# Tuning a helical minibinder against Deinococcus ComEA

The target is ComEA from Deinococcus, a competence protein from a family that helps bacteria take up DNA.

Target sequence: MKSVPVRLLLAAALFAAPALTPALAQSSPAKPAAMSTMKVKKVNINTATLAQLQTIPGVGPKIAAEIVDYRPYNNLAKFRKEIGKYVKSAQLEKMVPYITLK

Its site includes a greasy N-terminal stretch (Val6, Leu9, Leu10, Leu14), a hydrophobic patch at Leu50 and Val68, and a polar surface around Glu66, Asp69, Tyr70 and Lys78. The binder is an 83-residue helical miniprotein.

Starting design: SEIEVAMAIYMLEWLVSIGYPPADVERFVEEFVERMERGELSPEEAEAKRLFEEYARTGDDEARKRFNRLQRELYEEWRRRNQ

Predicted complex (target, then binder):
Amino acid sequence: MKSVPVRLLLAAALFAAPALTPALAQSSPAKPAAMSTMKVKKVNINTATLAQLQTIPGVGPKIAAEIVDYRPYNNLAKFRKEIGKYVKSAQLEKMVPYITLK
Amino acid sequence: SEIEVAMAIYMLEWLVSIGYPPADVERFVEEFVERMERGELSPEEAEAKRLFEEYARTGDDEARKRFNRLQRELYEEWRRRNQ
Repeated sequence: MKSVPVRLLLAAALFAAPALTPALAQSSPAKPAAMSTMKVKKVNINTATLAQLQTIPGVGPKIAAEIVDYRPYNNLAKFRKEIGKYVKSAQLEKMVPYITLK
Repeated sequence: SEIEVAMAIYMLEWLVSIGYPPADVERFVEEFVERMERGELSPEEAEAKRLFEEYARTGDDEARKRFNRLQRELYEEWRRRNQ
């Protein structure tokens, strides 16, 4: 038999990933009450899911996709530069209070 | 190769991080790796591999950005075909 195929390595990688997000690795067994009624208005543009990004006023499916495609964002200037290609500056500035990098 | 393993791990983590279902992402990446092992990548899949290799070799952030866009597009096309 020749070398072990890359699929063995893929299987190891798949099994290594879930420890950080057990809720994602498991089907949602019960709908727990959210940890709390958190009123976090800011969305982390480096880590949020596509659905979470769309909670930002003015961000639809197309803008959310552009946001994830151009990650990471080290500063807001990069966000303005890259996302400003798709959104007029008045709309872009309305998004800024709802985002965080951390 | 080590780069191909790194690419598969990156794809798994990145696609899950943006909100795609982990089971679907795992199947997509596994099938991608199988085609790569058989030399059966489509032109778009081959370009994604080239971009990741360029990023891995040079740290070129533009290559990484293009890879991310392309892997998301490949996943969404795959999901449409498989669902």

Every structure and binding effect here is a model prediction, not an experimental finding. Each trial makes substitutions in the template, the best design so far, and is compared with it.

## Trial 1: Glu26→Arg + Val33→Leu

Both positions lie on binder helix 2, where Glu26 has no steady contact and Val33 rests on target Val6. The prediction is no net effect on binding, so the template stays. Arg26 reaches target Leu14 and Leu33 adds target Leu10, but the extra packing brings no apparent gain.

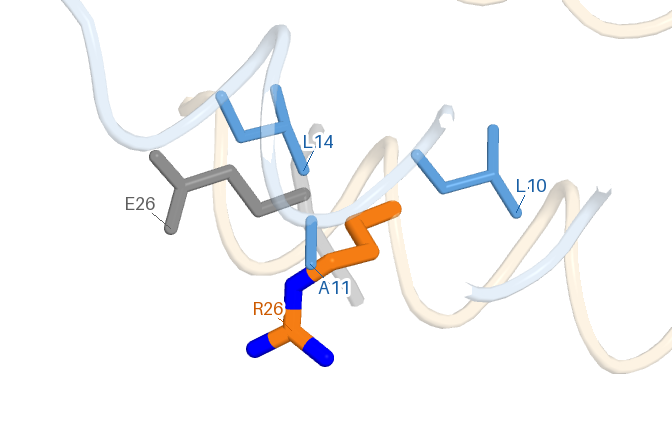
Glu26→Arg near target Leu10 and Leu14, with the old side chain gray, the new one orange and target residues blue. Only one of the repeated predictions is pictured each time, with dashes for its possible hydrogen bonds; only those that persist from model to model count as bonds in the text.

## Trial 2: Ile18→Tyr

Ile18, on binder helix 1, packs against target Leu50 and Val68 and forms a backbone-to-backbone hydrogen bond with Leu50. Think of tyrosine as a predicted downgrade. The variant has no reliable pose, perhaps because a long, flat ring fits poorly where a compact branch sat.

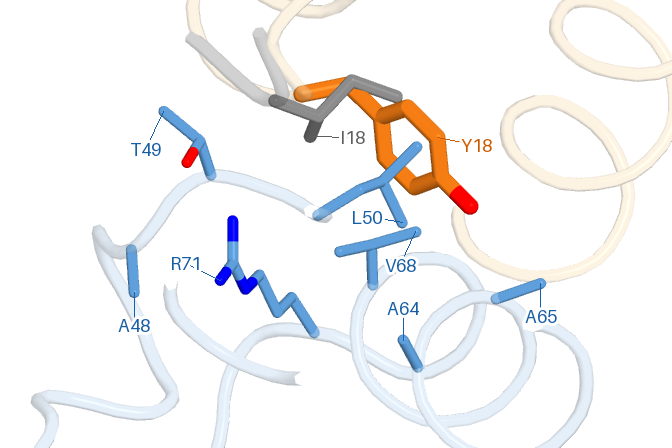
Ile18→Tyr overlaid on the template pose, near target Leu50 and Val68.

## Trial 3: Ala8→Gly + Ile18→Leu + Arg72→His

Binder Ala8 grazes target Leu10, and Ile18 occupies the Leu50 patch. On helix 4, Arg72 lies against target Ala65 and forms a salt bridge with Asp69. This binder is expected to bind more weakly than the template, and its placement is uncertain. Leucine branches differently and histidine is short and mostly neutral, so either could contribute.

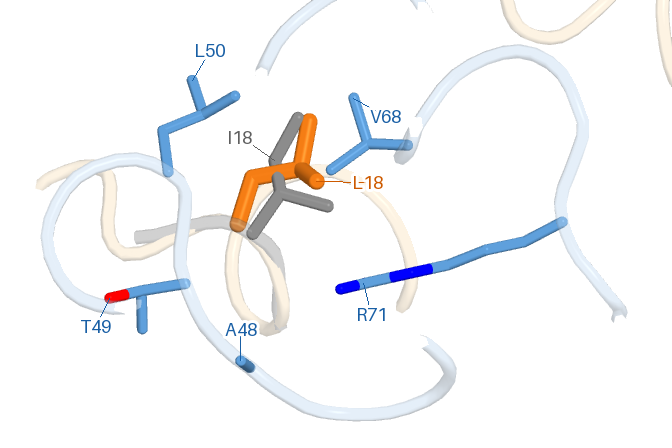
Ile18→Leu overlaid on the template pose, near target Leu50 and Val68.

## Trial 4: Glu26→Thr + Arg69→Tyr

Binder Glu26 has no regular partner, while Arg69 on helix 4 forms salt bridges with target Glu66 and Asp69. What follows is a predicted impairment, with no dependable pose. Removing a positive charge from that acidic pair is the likelier cause, though it is not isolated.

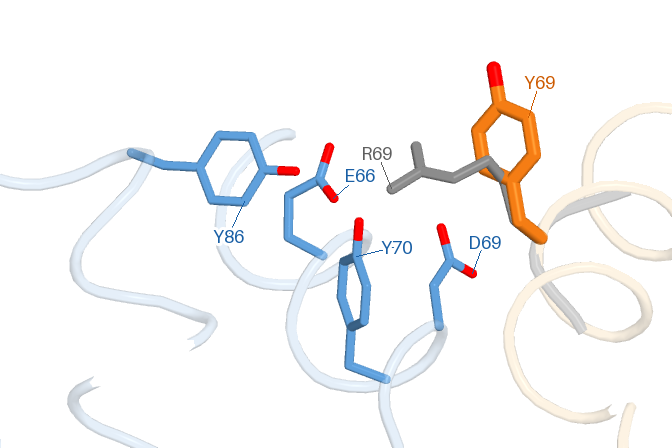
Arg69→Tyr overlaid on the template pose, near target Glu66, Asp69 and Tyr70.

## Trial 5: Arg64→Val + Arg72→Tyr

Binder Arg64 brushes the target loop at Arg71 and Pro72, and binder Arg72 pairs with target Asp69. The modelled result is a downgrade, with no clear docking position. Helix 4 gives up two positive charges, and the one in a salt bridge probably matters more.

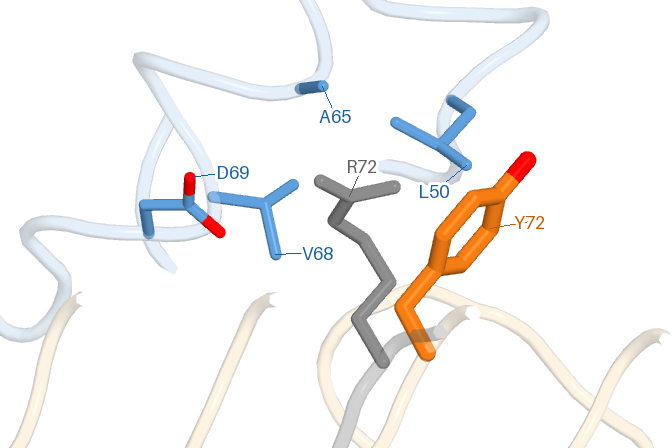
Arg72→Tyr near target Ala65, Val68 and Asp69.

## Trial 6: Arg72→Tyr

Here only binder Arg72 changes, the residue spanning target Ala65 and Asp69. Predicted binding is weaker than the template's, and the pose is again unresolved. This substitution alone is therefore enough to do harm, plausibly because tyrosine cannot reproduce arginine's charged grip on the carboxylate.

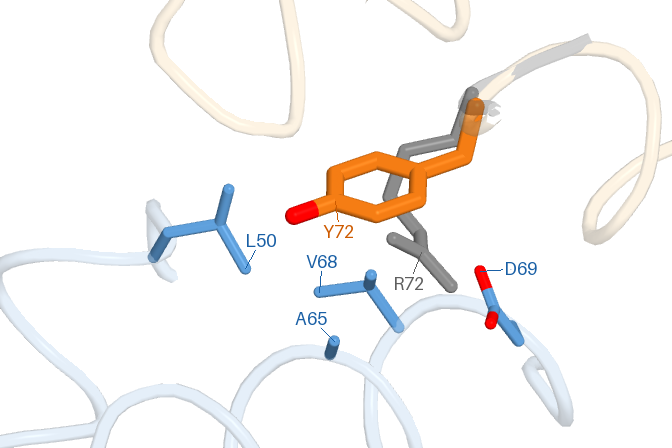
Arg72→Tyr overlaid on the template pose, near target Ala65 and Asp69.

## Trial 7: Ile18→Phe

Phenylalanine replaces the binder isoleucine nestled against target Leu50 and Val68. Computed binding suffers, and no trustworthy pose emerges. Since this ring lacks tyrosine's hydroxyl, shape looks like a better explanation than polarity for both aromatic results.

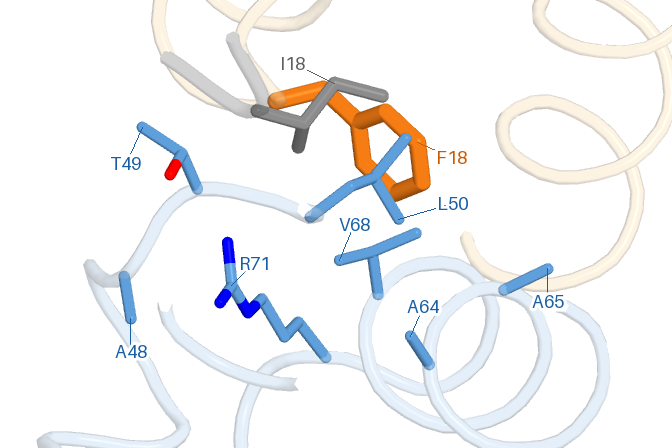
Ile18→Phe overlaid on the template pose, near target Leu50, Ala65 and Val68.

## Trial 8: Ala8→Gly

Ala8, on binder helix 1, only skims target Leu10. Think of its replacement as neutral for predicted binding, and the template is kept. Gly8 has no steady contact, while binder Arg64 gains a hydrogen bond to the backbone of target Arg71. The methyl group seems dispensable, which points to the other substitutions in trial 3.

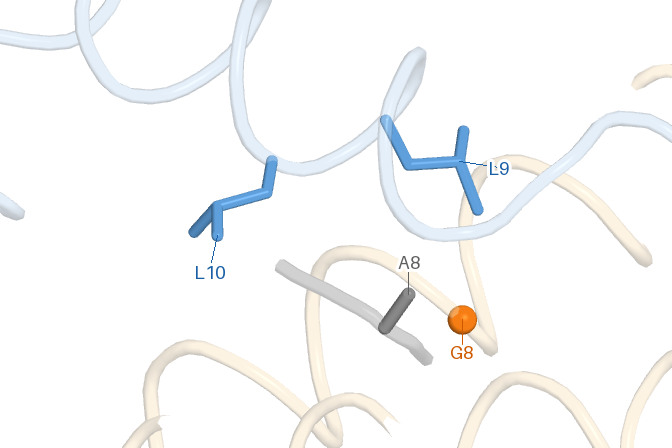
Ala8→Gly near target Leu9 and Leu10.

## Trial 9: Leu12→Tyr + Val29→Ser + Arg69→Asn

Binder Leu12 touches target Leu10 and Leu14, Val29 also meets Leu10, and Arg69 bridges the target's Glu66 and Asp69. The variant is modelled as a weaker binder and cannot be placed with confidence. Hydrophobic packing and charge pairing are altered together, so either may be responsible.

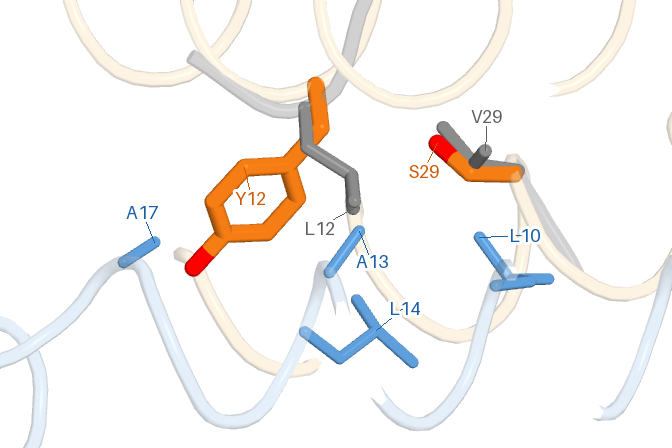
Leu12→Tyr + Val29→Ser overlaid on the template pose, near target Leu10 and Leu14.

## Trial 10: Glu4→Val + Glu37→Leu + Arg72→Lys

Neither binder glutamate holds a steady contact, while Arg72 engages target Ala65 and Asp69. The predicted effect is impairment, with an uncertain pose. Lysine keeps the charge, so arginine's reach and forked tip may matter too, although the new hydrophobic residues could also be at fault.

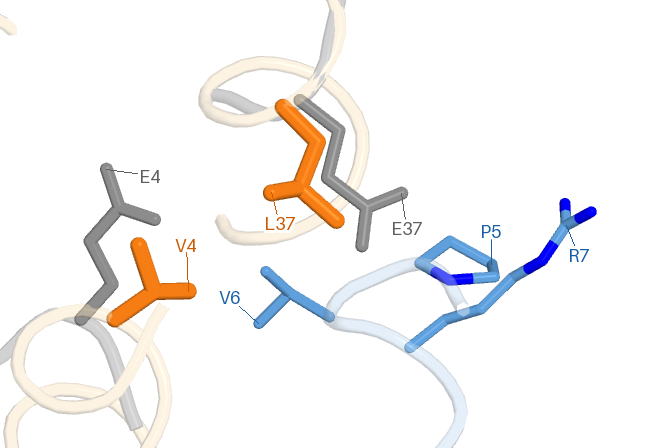
Glu37→Leu + Glu4→Val overlaid on the template pose, near target Pro5, Val6 and Arg7.

## Trial 11: Ser17→Ala + Pro22→Leu + Arg64→Trp

Binder Ser17 lightly touches the target loop from Thr47 to Thr49, Pro22 on helix 2 meets target Leu24, and Arg64 skirts target Arg71 and Pro72. The set is a computed downgrade and yields no convincing pose. All the substitutions add hydrophobic character, but the contacts do not identify a cause.

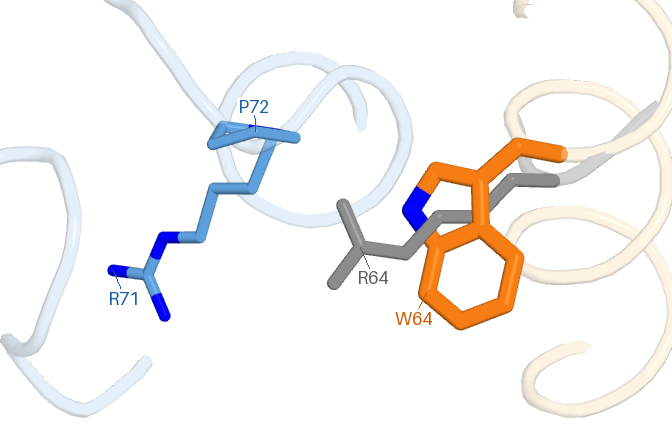
Arg64→Trp overlaid on the template pose, near target Arg71 and Pro72.

## Trial 12: Ile18→Phe + Glu37→Asp

Binder Ile18 sits on target Leu50 and Val68, while Glu37 has no lasting partner. Binding is expected to be weaker, and the pose is unsettled. Phe18 was harmful alone, and shortening the acid at position 37 does not rescue it.

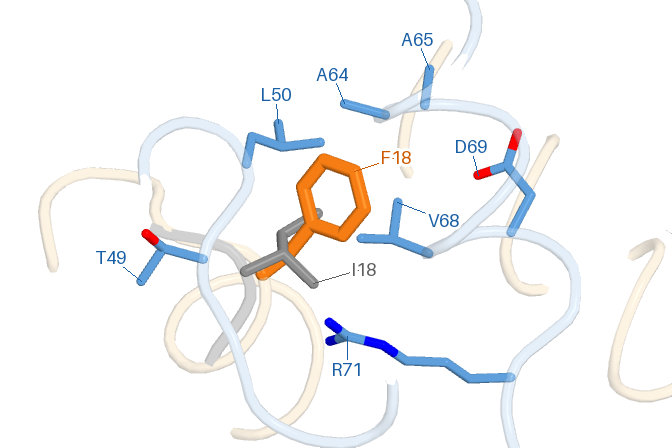
Ile18→Phe overlaid on the template pose, near target Leu50 and Val68.

## Trial 13: Glu13→Arg + Trp14→Arg + Glu30→Pro

Trp14, on binder helix 1, leans on target Val68, while Glu13 and Glu30 make no steady contact. What follows is a large predicted enhancement, and this variant becomes the template.

Arg14 donates a hydrogen bond to the backbone of target Val68 and forms a salt bridge with Asp69. Binder Asn68 gains a hydrogen bond to that aspartate's backbone. Pro30 just reaches target Leu10, and Arg13 has no regular contact. Arg14 is the most tempting explanation, since arginine suits both carbonyl and carboxylate oxygens. Still, the binder also becomes more positive overall, and no substitution is isolated.

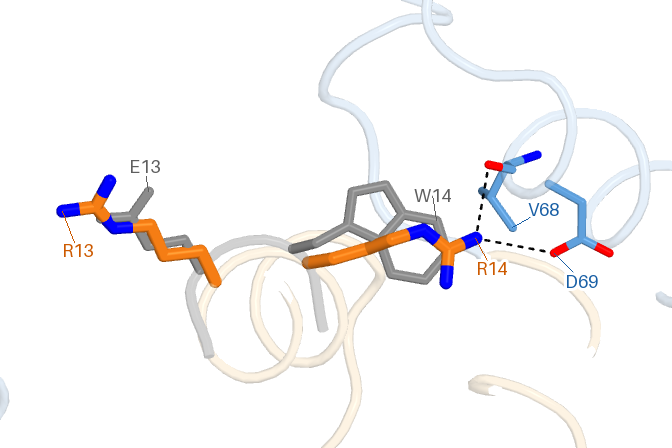
Trp14→Arg + Glu13→Arg near target Val68 and Asp69.

## Trial 14: Glu4→Gln + Pro30→Met + Arg72→Tyr

In the new template, Glu4 grazes target Val6, Pro30 grazes Leu10, and Arg72 still pairs with Asp69. Think of this set as a major predicted downgrade, leaving no credible pose. Tyr72 is the leading suspect given trial 6, though losing the proline may add to the damage.

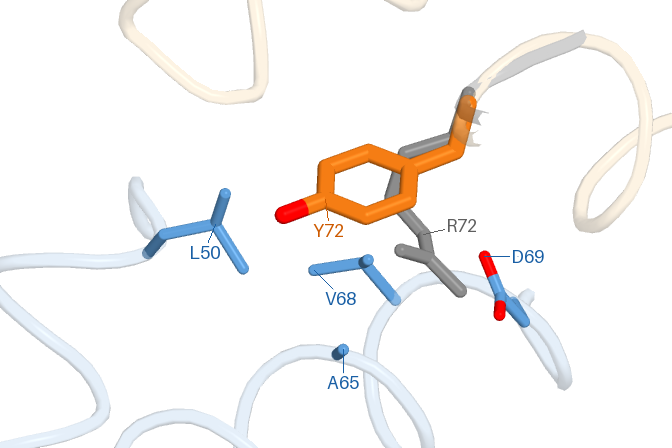
Arg72→Tyr overlaid on the template pose, near target Ala65 and Asp69.

## Trial 15: Ser17→Ile + Arg64→Tyr

Binder Ser17 borders target Thr47 to Thr49, and Arg64 now rests on target Pro72. This design is predicted to bind far more weakly, and its position is unclear. Both positions also changed in trial 11, so one or both may prefer the original polar residue.

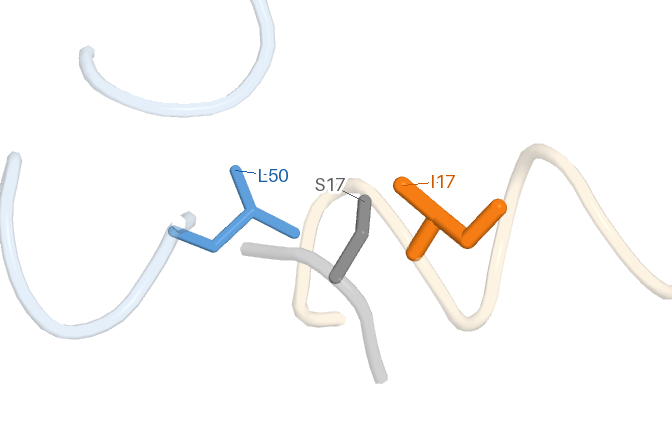
Ser17→Ile near target Leu50.

## Trial 16: Glu37→Lys + Lys65→Ile

Binder Glu37 now hydrogen bonds to the backbone of target Val6, and Lys65 on helix 4 lies against target Tyr70. Predicted binding improves, and both substitutions are carried forward.

Ile65 keeps the Tyr70 contact, Lys37 has no steady partner, and the pose shifts. Binder Arg64 trades its packing on target Pro72 for a hydrogen bond to the Arg71 backbone. Binder Arg69 gains a salt bridge to target Glu66 but stops packing on Asp69, and binder Asp61 loses its salt bridge to target Lys78. Removing a positive charge near Lys78 may help, but neither substitution can take sole credit.

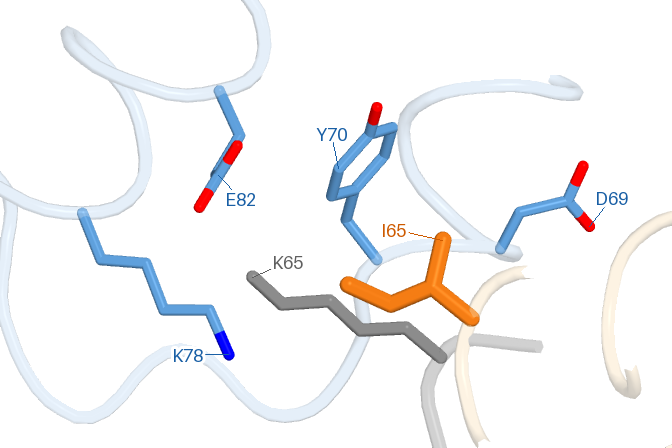
Lys65→Ile near target Asp69, Tyr70, Lys78 and Glu82.

## Trial 17: Val5→Glu

Val5, early in binder helix 1, contacts target Leu9. The substitution is neutral in the prediction and is not kept. Glu5 merely brushes target Val4, suggesting that this edge of the interface contributes little.

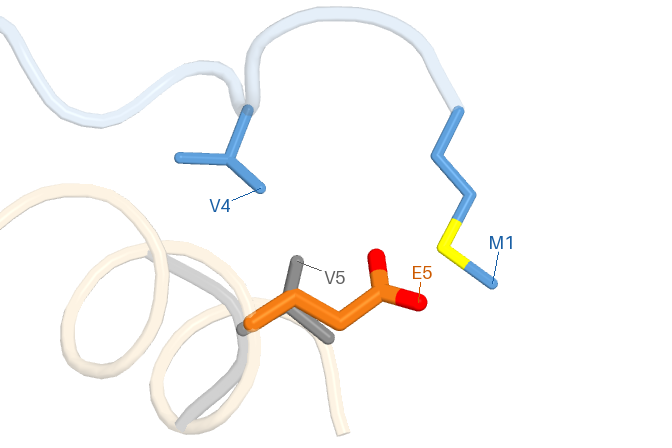
Val5→Glu near target Met1 and Val4, with the old binder overlaid on the new pose.

## Trial 18: Ile65→His

Binder Ile65 packs against target Tyr70. With histidine there, the binder is expected to bind more strongly, and it becomes the template.

His65 touches both target Asp69 and Tyr70. Binder Asp61 regains its salt bridge with target Lys78, while Leu12 and Pro30 pick up packing on target Leu10 and Val6, respectively. Binder Arg64 loses its backbone hydrogen bond but also its unfavorable closeness to Lys78. A polar, mostly uncharged ring plausibly suits a spot bordered by an acid and an aromatic.

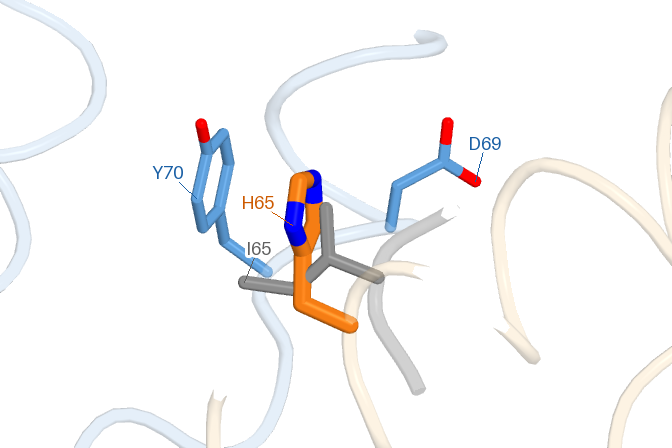
Ile65→His near target Asp69 and Tyr70.

## The final design

The best design comes from trial 18 and carries Glu13→Arg + Trp14→Arg + Glu30→Pro + Glu37→Lys + Lys65→His. Its modelled interface is confident, and its predicted binding is far better than the starting design's.

Final sequence: SEIEVAMAIYMLRRLVSIGYPPADVERFVPEFVERMKRGELSPEEAEAKRLFEEYARTGDDEARHRFNRLQRELYEEWRRRNQ

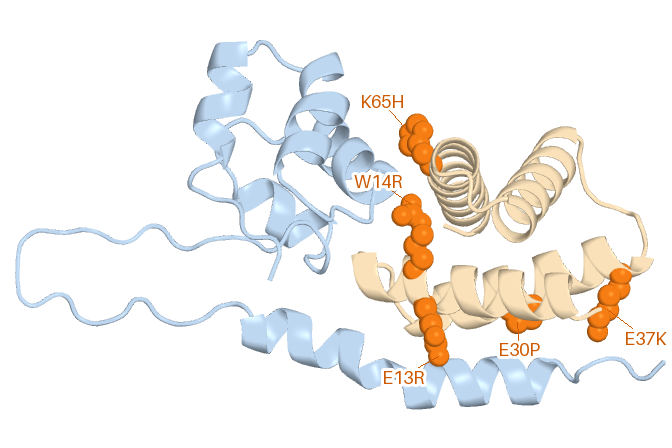
The final complex, with the target pale blue, the binder pale orange and side chains that differ from the start as orange spheres.

## What this target wants

The predictions favor arginines around target Asp69. Binder Arg14, Arg69 and Arg72 all pair with it, and Arg69 also reaches target Glu66 and Tyr86. Only Arg72 was tested alone, but every variant replacing Arg69 or Arg72 fared worse, even one with lysine. Nearby, the models favor histidine at binder position 65 against target Tyr70, with binder Asn68 bonding to the target backbone and Asp61 facing target Lys78.

At target Leu50 and Val68, the preference is for compact, branched isoleucine at binder position 18, with Tyr20 alongside. Binder Leu12, Glu26 and Pro30 cover the target's greasy N-terminal stretch, where extra packing alone brought no predicted gain and binder positions 5 and 8 appear tolerant.

The predictions argue against aromatic rings at binder position 18 and tyrosine at 72. More tentatively, since these changes were never isolated, they discourage hydrophobic replacements for binder Ser17 and Arg64.